# Mutations in a minibinder against Marinobacter peroxiredoxin

The target is a peroxiredoxin from Marinobacter.

Target sequence: MLVILSSDSLQTQGMAMVLSNTMAQQGAKVNVLLCDKAGDLALKSYEAPALKPKDVTPGQMLRGLLKNGGEAKVCALYLPNSDYGKDDLIDGVGVAMPPEMAGQMLNPKMRTFTF

Starting binder: DNDFFADLPDDVQEVIKALASVMIKGDEMSEEEQREIKKKFAKAYNKAEKNGDDTAIRFLKAFAEFFEKMMDES

Here is the predicted structure of the unmutated complex.
């Protein structure tokens, strides 16, 4: 399934990551697409206030998802419109090119949720 | 198993698990299934309000908005 996250809201980012990790625990293959400000979650330099009740950030939840078999990519426009390059992304996070994104969004077997 | 929000109230965790299950299942929810999920939200929300648990309230509001969006999209 595809989770598209573009919100700059800390709680919205946390919600998307909680649902993604919970779906992965229930056996789903989760692919995360990070767009706009949400691409910052994939930066090596990512910092954010931790979410209660545990001292965990949305970026830490993303890294946990990747270790548990999830996938994540940033939108193709993220890096060109930032101060960052591909080497600033954490290991395992790629860039989603427009044809790949379009193919996933048009796939009727790929359930998509946006945040 | 979910290390990130293990300290959330059990009622909140049940709501999250129910939403994840519906997202995976992909079938249109029956009115009965929708009603059961709304009951889970109401139970968790009422307890969080009584306890003054602002963190749980904020999460429940976010999840409720997502649930409403999911019901409206087809």
């Amino acid at each position: 399934m595809l989770v598209i996250l573009s919100s700059d809201s800390l709680q919205t980012q946390g919600m998307a990551m909680v649902l993604s990790n919970t779906m992965a625990q229930q056996g789903a293959k989760v692919n995360v697409l990070l767009c706009d400000k949400a691409g910052d979650l994939a930066l090596k330099s990512y910092e954010a206030p931790a979410l209660k009740p545990k001292d965990v950030t949305p970026g830490q939840m993303l890294r946990g998802l990747l270790k548990n078999g999830g996938e994540a990519k940033v939108c193709a426009l993220y890096l060109p419109n930032s101060d960052y390059g591909k080497d600033d992304l954490i290991d395992g996070v790629g860039v989603a090119m427009p044809p790949e994104m379009a193919g996933q969004m048009l796939n009727p077997k790929m359930r998509t949720f946006t945040f | 198993d979910n290390d990130f929000f293990a300290d959330l109230p059990d009622d909140v965790q049940e709501v999250i698990k129910a939403l994840a299950s519906v997202m995976i299942k992909g079938d249109e929810m029956s009115e009965e299934e929708q009603r059961e999920i709304k009951k889970k939200f109401a139970k968790a929300y009422n307890k969080a309000e009584k306890n003054g648990d602002d963190t749980a309230i904020r999460f429940l509001k976010a999840f409720a908005e997502f649930f409403e969006k999911m019901m409206d999209e087809s």

All structures and binding changes described here are computational predictions, not experimental observations.

## Step 1: D1T and F59K

Predicted binding strength for the D1T/F59K variant is far lower than for the parent sequence, and both mutations are dropped. Binder Asp1 has no stable contact, while Phe59 in helix 3 grazes target Lys52. A lysine there might repel Lys52, but the variant has no reliable pose to check.

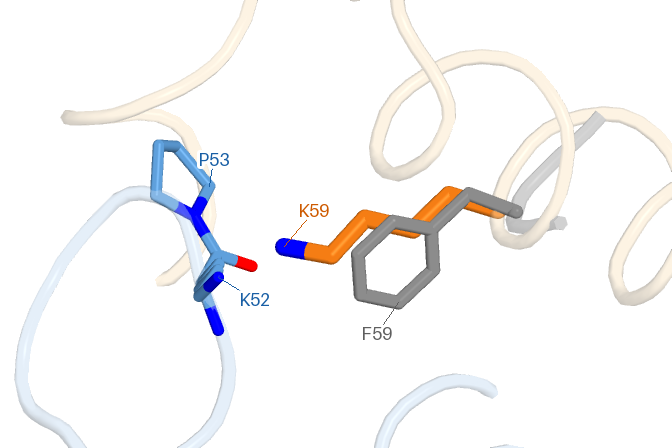
F59K overlaid on the earlier design's pose near target Lys52 and Pro53, with the old side chain gray, the new one orange and target residues blue. Throughout, dashed lines are the polar contacts of just the one model drawn; some don't hold up in repeat predictions, and the text doesn't count them.

## Step 2: M23F and R58H

M23F with R58H gives a much looser predicted binder, with no credible pose, and neither is kept. In the parent sequence, binder Met23 in helix 1 nestles against target Leu19, Met23 and Phe113, and binder Arg58 rests on target Gln11. A rigid ring may not fit where methionine does, though shortening Arg58 could also matter.

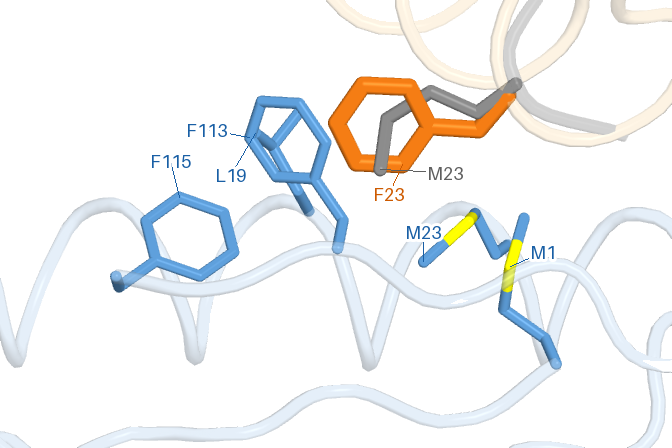
M23F with target Met1, Leu19, Met23, Phe113 and Phe115.

## Step 3: D1S, D7G and K69R

The binder bearing D1S, D7G and K69R is predicted to engage the target more tightly, and becomes the parent sequence. Binder position 1 stays free, and loop position 7 still brushes target Pro53 and Lys54. Arg69 loses the hydrogen bonds that Lys69 makes to target Thr114, so the contacts do not explain the gain.

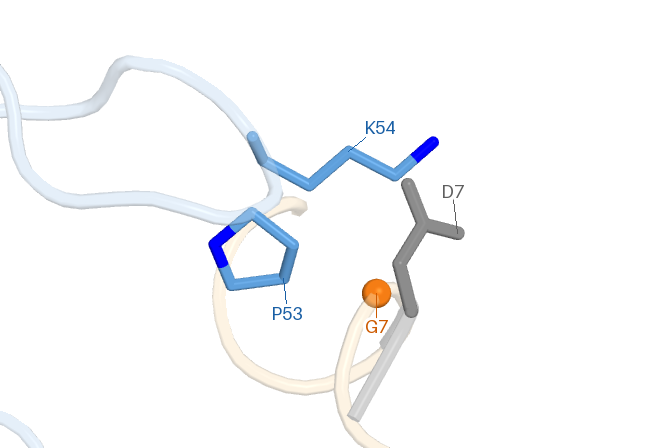
D7G beside target Pro53 and Lys54.

## Step 4: L8Y

Against the parent sequence, L8Y likely ties on predicted binding and is not adopted. Either side chain at this binder loop position lies against target Pro53, while binder Phe4 loses contact with target Leu51 and Lys52. The proline seems to accept an aliphatic or an aromatic partner.

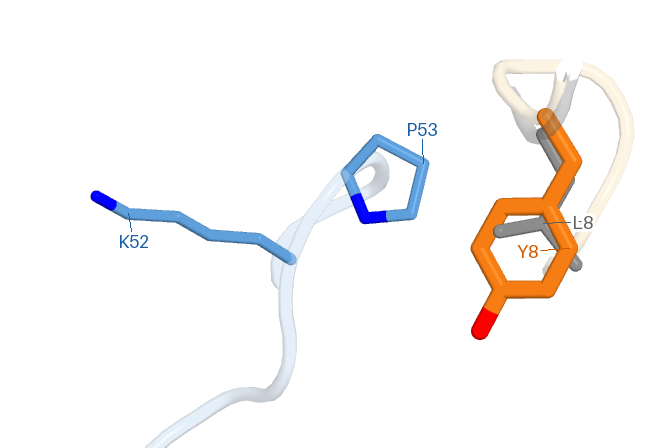
L8Y beside target Lys52 and Pro53.

## Step 5: A20D and M70A

Together, A20D and M70A sharply decrease predicted affinity, leaving no dependable pose, and are discarded. Binder Ala20 in helix 1 sits against target Thr22 and Met23, whereas binder Met70 only skims target Phe113. Burying a charge in alanine's place is the likelier problem, though neither mutation is tested alone.

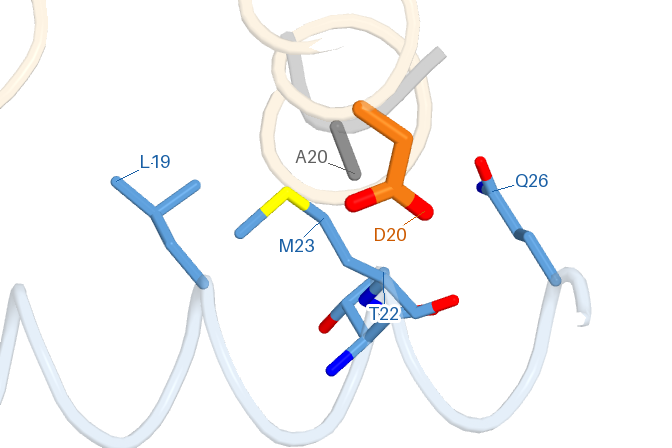
A20D overlaid on the earlier design's pose, with target Leu19, Thr22, Met23 and Gln26.

## Step 6: F5I and L8Y

With F5I and L8Y, the modelled interaction is strengthened, and both enter the parent sequence. Their own contacts change little: binder Ile5 brushes target Val18 and Thr22, and Tyr8 lies on target Pro53. Nearby, binder Asn2 gains hydrogen bonds to target Gln25 and Gly64, and binder Phe4 trades target Val18, Leu51 and Lys52 for Asn21. Since L8Y alone ties, F5I probably helps the loop resettle, by itself or with the tyrosine.

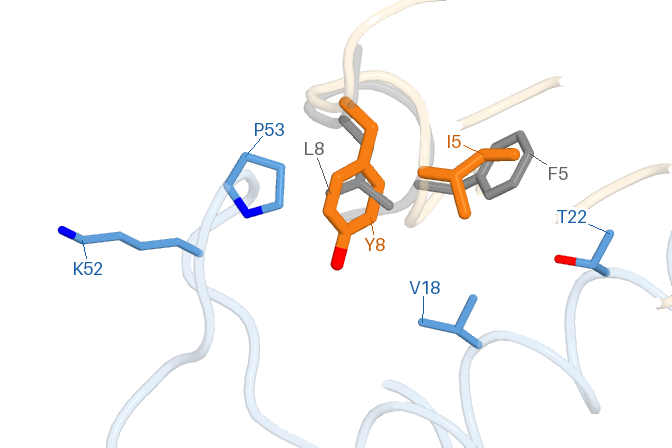
L8Y and F5I with target Val18, Thr22, Lys52 and Pro53.

## Step 7: E14N and A56L

Predicted binding strength for the E14N/A56L variant is higher than for the parent sequence, so both are carried forward. Neither binder position holds a steady target contact, before or after. However, binder Phe59 now meets target Gly14 and Met15, and binder Ala62 also reaches Met15. This suggests an indirect effect that seats helix 3 better.

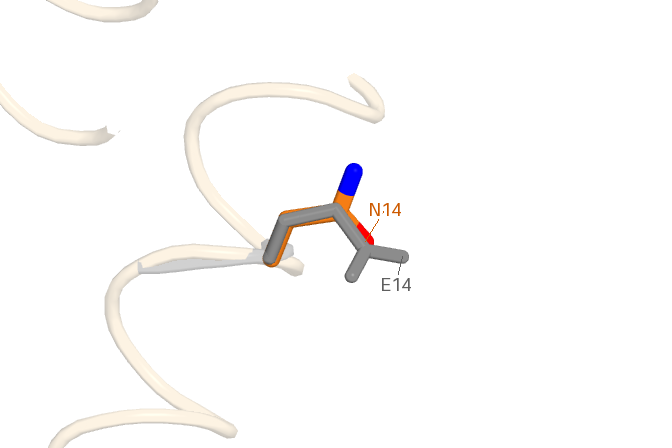
E14N, with no target residue close enough to be drawn.

## Step 8: G26K

G26K yields a binder predicted to be about as tight as the parent sequence, so glycine stays. This binder loop position only grazes target Arg111 with either residue. Binder Val22 gains a backbone hydrogen bond to that arginine, without evident benefit.

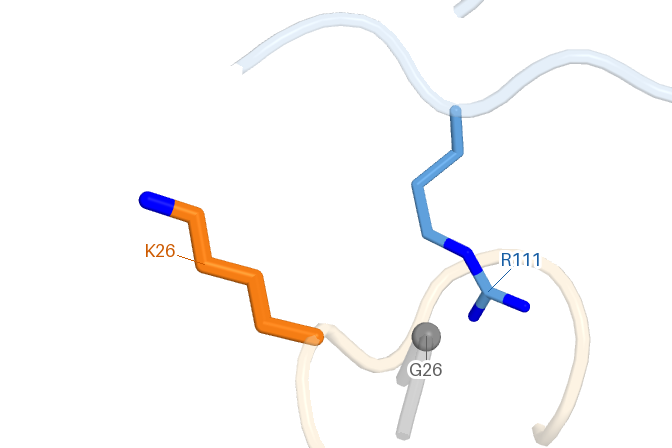
G26K beside target Arg111.

## Step 9: I16S

The binder bearing I16S is expected to engage the target far less tightly, and the mutation is rejected. Binder Ile16 in helix 1 covers target Val18 and Thr22, whereas serine offers just a hydrogen bond to Thr22. That bond and new contacts from the binder's N-terminal loop apparently cannot replace the lost hydrophobic bulk.

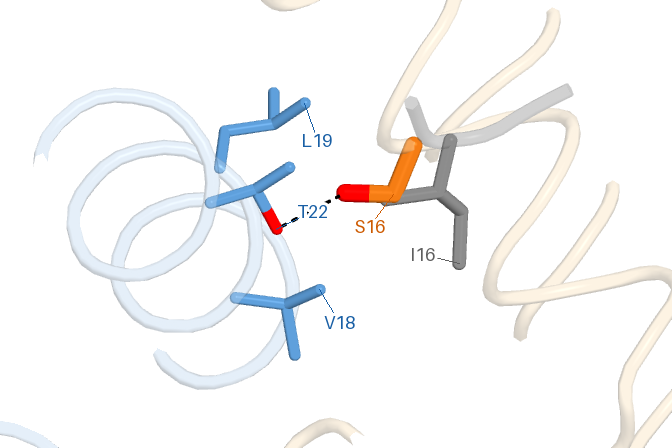
I16S with target Val18, Leu19 and Thr22.

## Step 10: M23E

Against the parent sequence, M23E likely loses heavily on predicted binding and is set aside. No reliable pose remains. Binder Met23 fills a nonpolar patch formed by target Leu19, Met23 and Phe113, where a carboxylate would probably be costly to bury. Together with step 2, this suggests a preference for a flexible, nonpolar side chain.

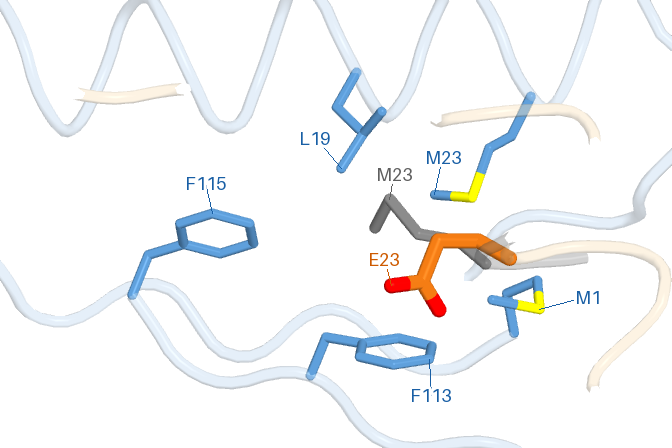
M23E with target Met1, Leu19, Met23, Phe113 and Phe115.

## Step 11: A62L and F63H

The A62L and F63H pair leaves predicted affinity about unchanged and is not retained. In binder helix 3, Leu62 keeps alanine's contact with target Met15 and adds Gln11. His63 keeps target Met15 and Leu19 but loses Val18, while binder Leu19 picks up target Leu19. Gains and losses may be cancelling.

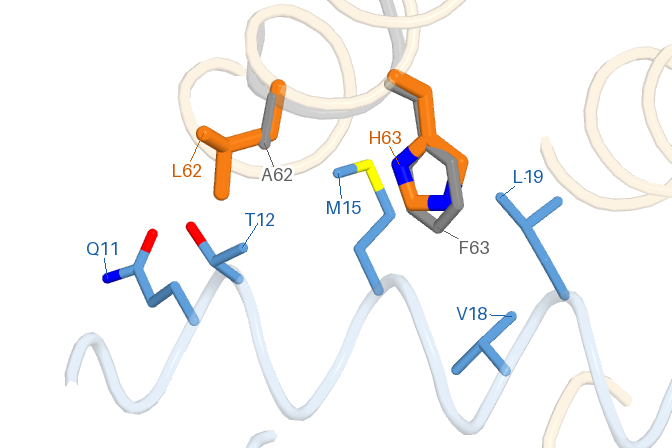
F63H and A62L with target Gln11, Thr12, Met15, Val18 and Leu19.

## Step 12: T55E

In the T55E variant, the predicted interaction is strengthened, making it the new parent sequence. Binder Thr55 in helix 3 hardly reaches target Gln11 and Lys52, but glutamate lies along Lys52 and forms a salt bridge with it. That charge pairing plausibly explains the gain. Binder Asn2 also settles against target Asn68, and binder Arg58 gains a backbone hydrogen bond to target Gln11.

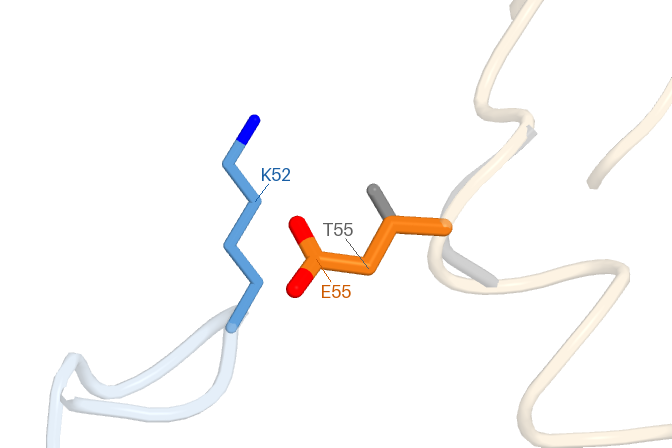
T55E beside target Lys52.

## Step 13: D10Q and F63H

Predicted binding strength for the D10Q/F63H variant is lower than for the parent sequence, and neither mutation is kept. Binder position 10 makes no stable contact either way. His63 again lacks target Val18, and binder Phe59 lifts away from target Gln11, Gly14 and Met15. Poorer packing of helix 3 is a plausible cause.

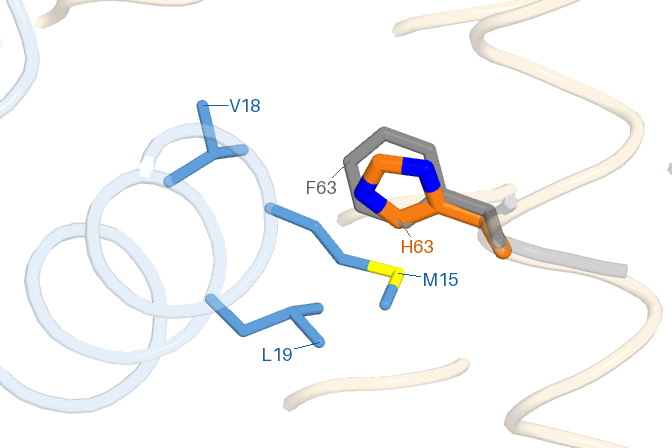
F63H with target Met15, Val18 and Leu19.

## Step 14: D3P

D3P produces a looser predicted binder, so aspartate stays. Binder Asp3 brushes target Gln25 and Lys54, and proline only Lys54. Neighboring binder Asn2 gains a hydrogen bond to target Thr22 but loses its bond and packing with target Asn68. Proline's constrained backbone may redirect the loop.

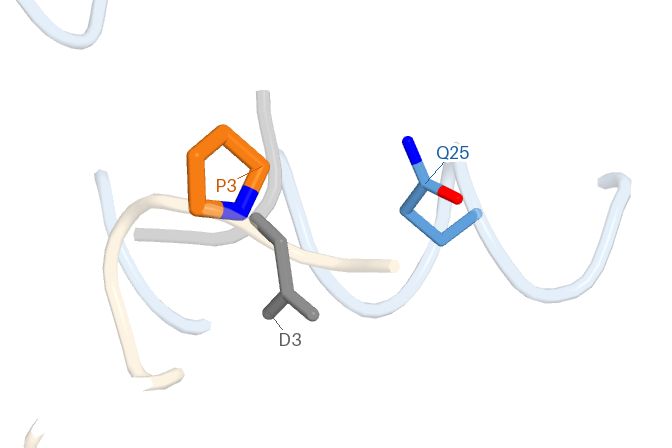
D3P beside target Gln25.

## Step 15: A62V

The binder bearing A62V is predicted to engage the target about as tightly as the parent sequence, which stands. Like leucine earlier, valine adds target Gln11 to the Met15 contact. Binder Asn2 loses its packing with target Asn68, and binder Arg58 its bond to target Gln11. Extra bulk here seems tolerated but unrewarded.

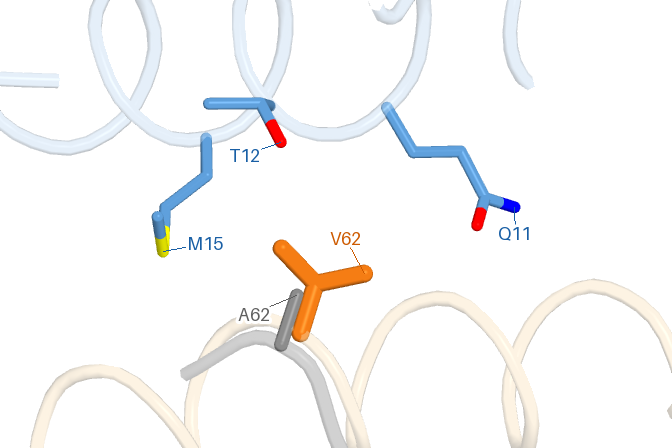
A62V with target Gln11, Thr12 and Met15.

## Step 16: A6H

Against the parent sequence, A6H likely loses on predicted binding and is dropped. Alanine and histidine both merely graze target Lys54, but binder Asn2 again lets go of target Asn68. As with D3P, the cost may come from disturbing the binder's N-terminal loop.

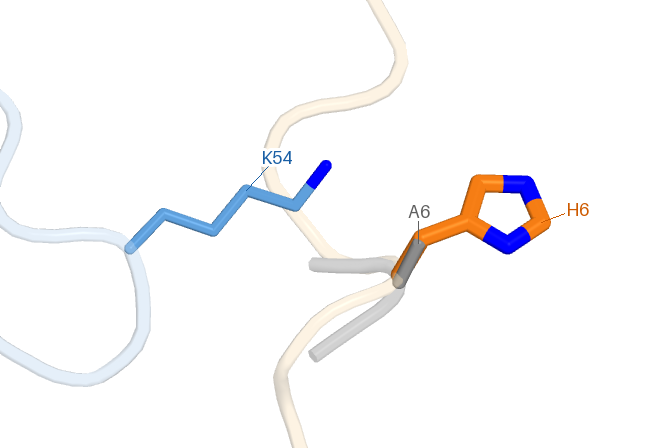
A6H beside target Lys54.

## Step 17: V22L and F63H

Combined, V22L and F63H decrease predicted affinity, and the parent sequence is unchanged. Binder Leu22 gains only a slight touch on target Arg111. His63 misses target Val18, and binder Phe59 loses the same contacts as in step 13. The repetition points toward F63H, although it is never tested alone and ties when paired with A62L.

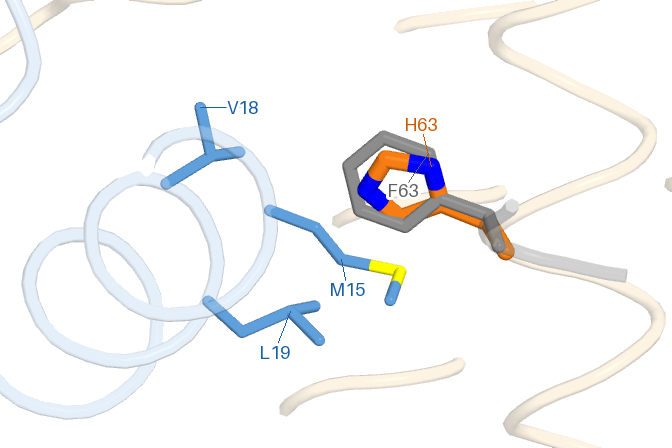
F63H with target Met15, Val18 and Leu19.

## Step 18: F63I and R69E

With F63I and R69E, the modelled interaction is greatly weakened, and both are rejected. Binder Phe63 spans target Met15, Val18 and Leu19, whereas isoleucine hardly reaches Met15. Binder Arg69, by now hydrogen-bonded to the backbone of target Thr114, gives way to a glutamate with no stable contact. Binder Tyr8, Arg58 and Phe59 also lose contacts. Either mutation could be responsible.

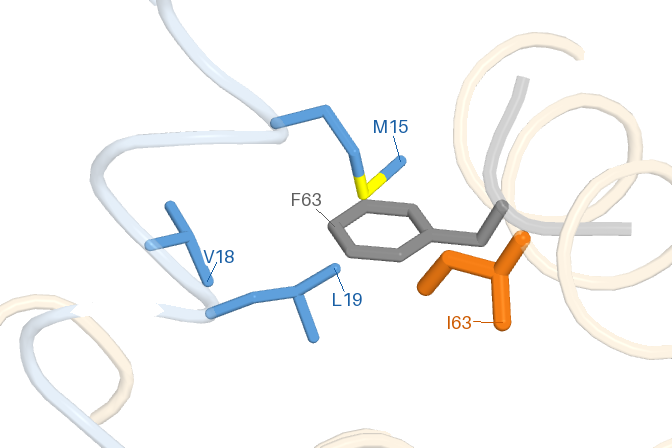
F63I with target Met15, Val18 and Leu19.

## The final design

The best design is the one from step 12, carrying D1S, F5I, D7G, L8Y, E14N, T55E, A56L and K69R. It is predicted to bind far better than the starting binder, with a confidently modelled interface.

Final binder: SNDFIAGYPDDVQNVIKALASVMIKGDEMSEEEQREIKKKFAKAYNKAEKNGDDELIRFLKAFAEFFERMMDES

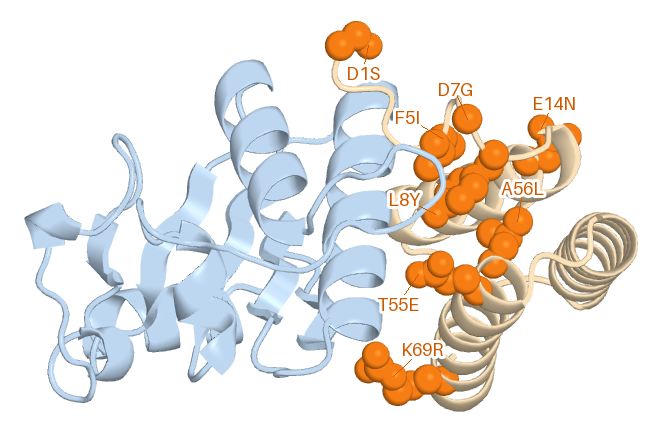
The final complex, with the target pale blue, the binder pale orange and side chains that differ from the start as orange spheres.

## What the target wants

The predictions favor nonpolar cover over target Met15, Val18, Leu19, Thr22, Met23 and Phe113. From helix 1, the binder supplies a bulky hydrophobe at Ile16, a small one at Ala20 and a flexible one at Met23, with Ile24 alongside. From helix 3 come the rings of Phe59, Phe63 and Phe66, although Phe66, like Ile24, is never varied.

Around that core, the predictions favor an acidic binder residue 55 opposite target Lys52, and an N-terminal loop that lets binder Asn2 reach target Gln25, Gly64 and Asn68. Binder Phe4 rests on target Val56 and Met61, and binder Tyr8 on Pro53. Extra size at binder position 26 or 62 brings no predicted gain.

The clearest things to avoid are serine at binder position 16 and glutamate at 23, followed by proline at 3 and histidine at 6. On evidence from paired mutations only, the predictions also disfavor charge at binder positions 20 and 59, phenylalanine at 23 and replacing Phe63.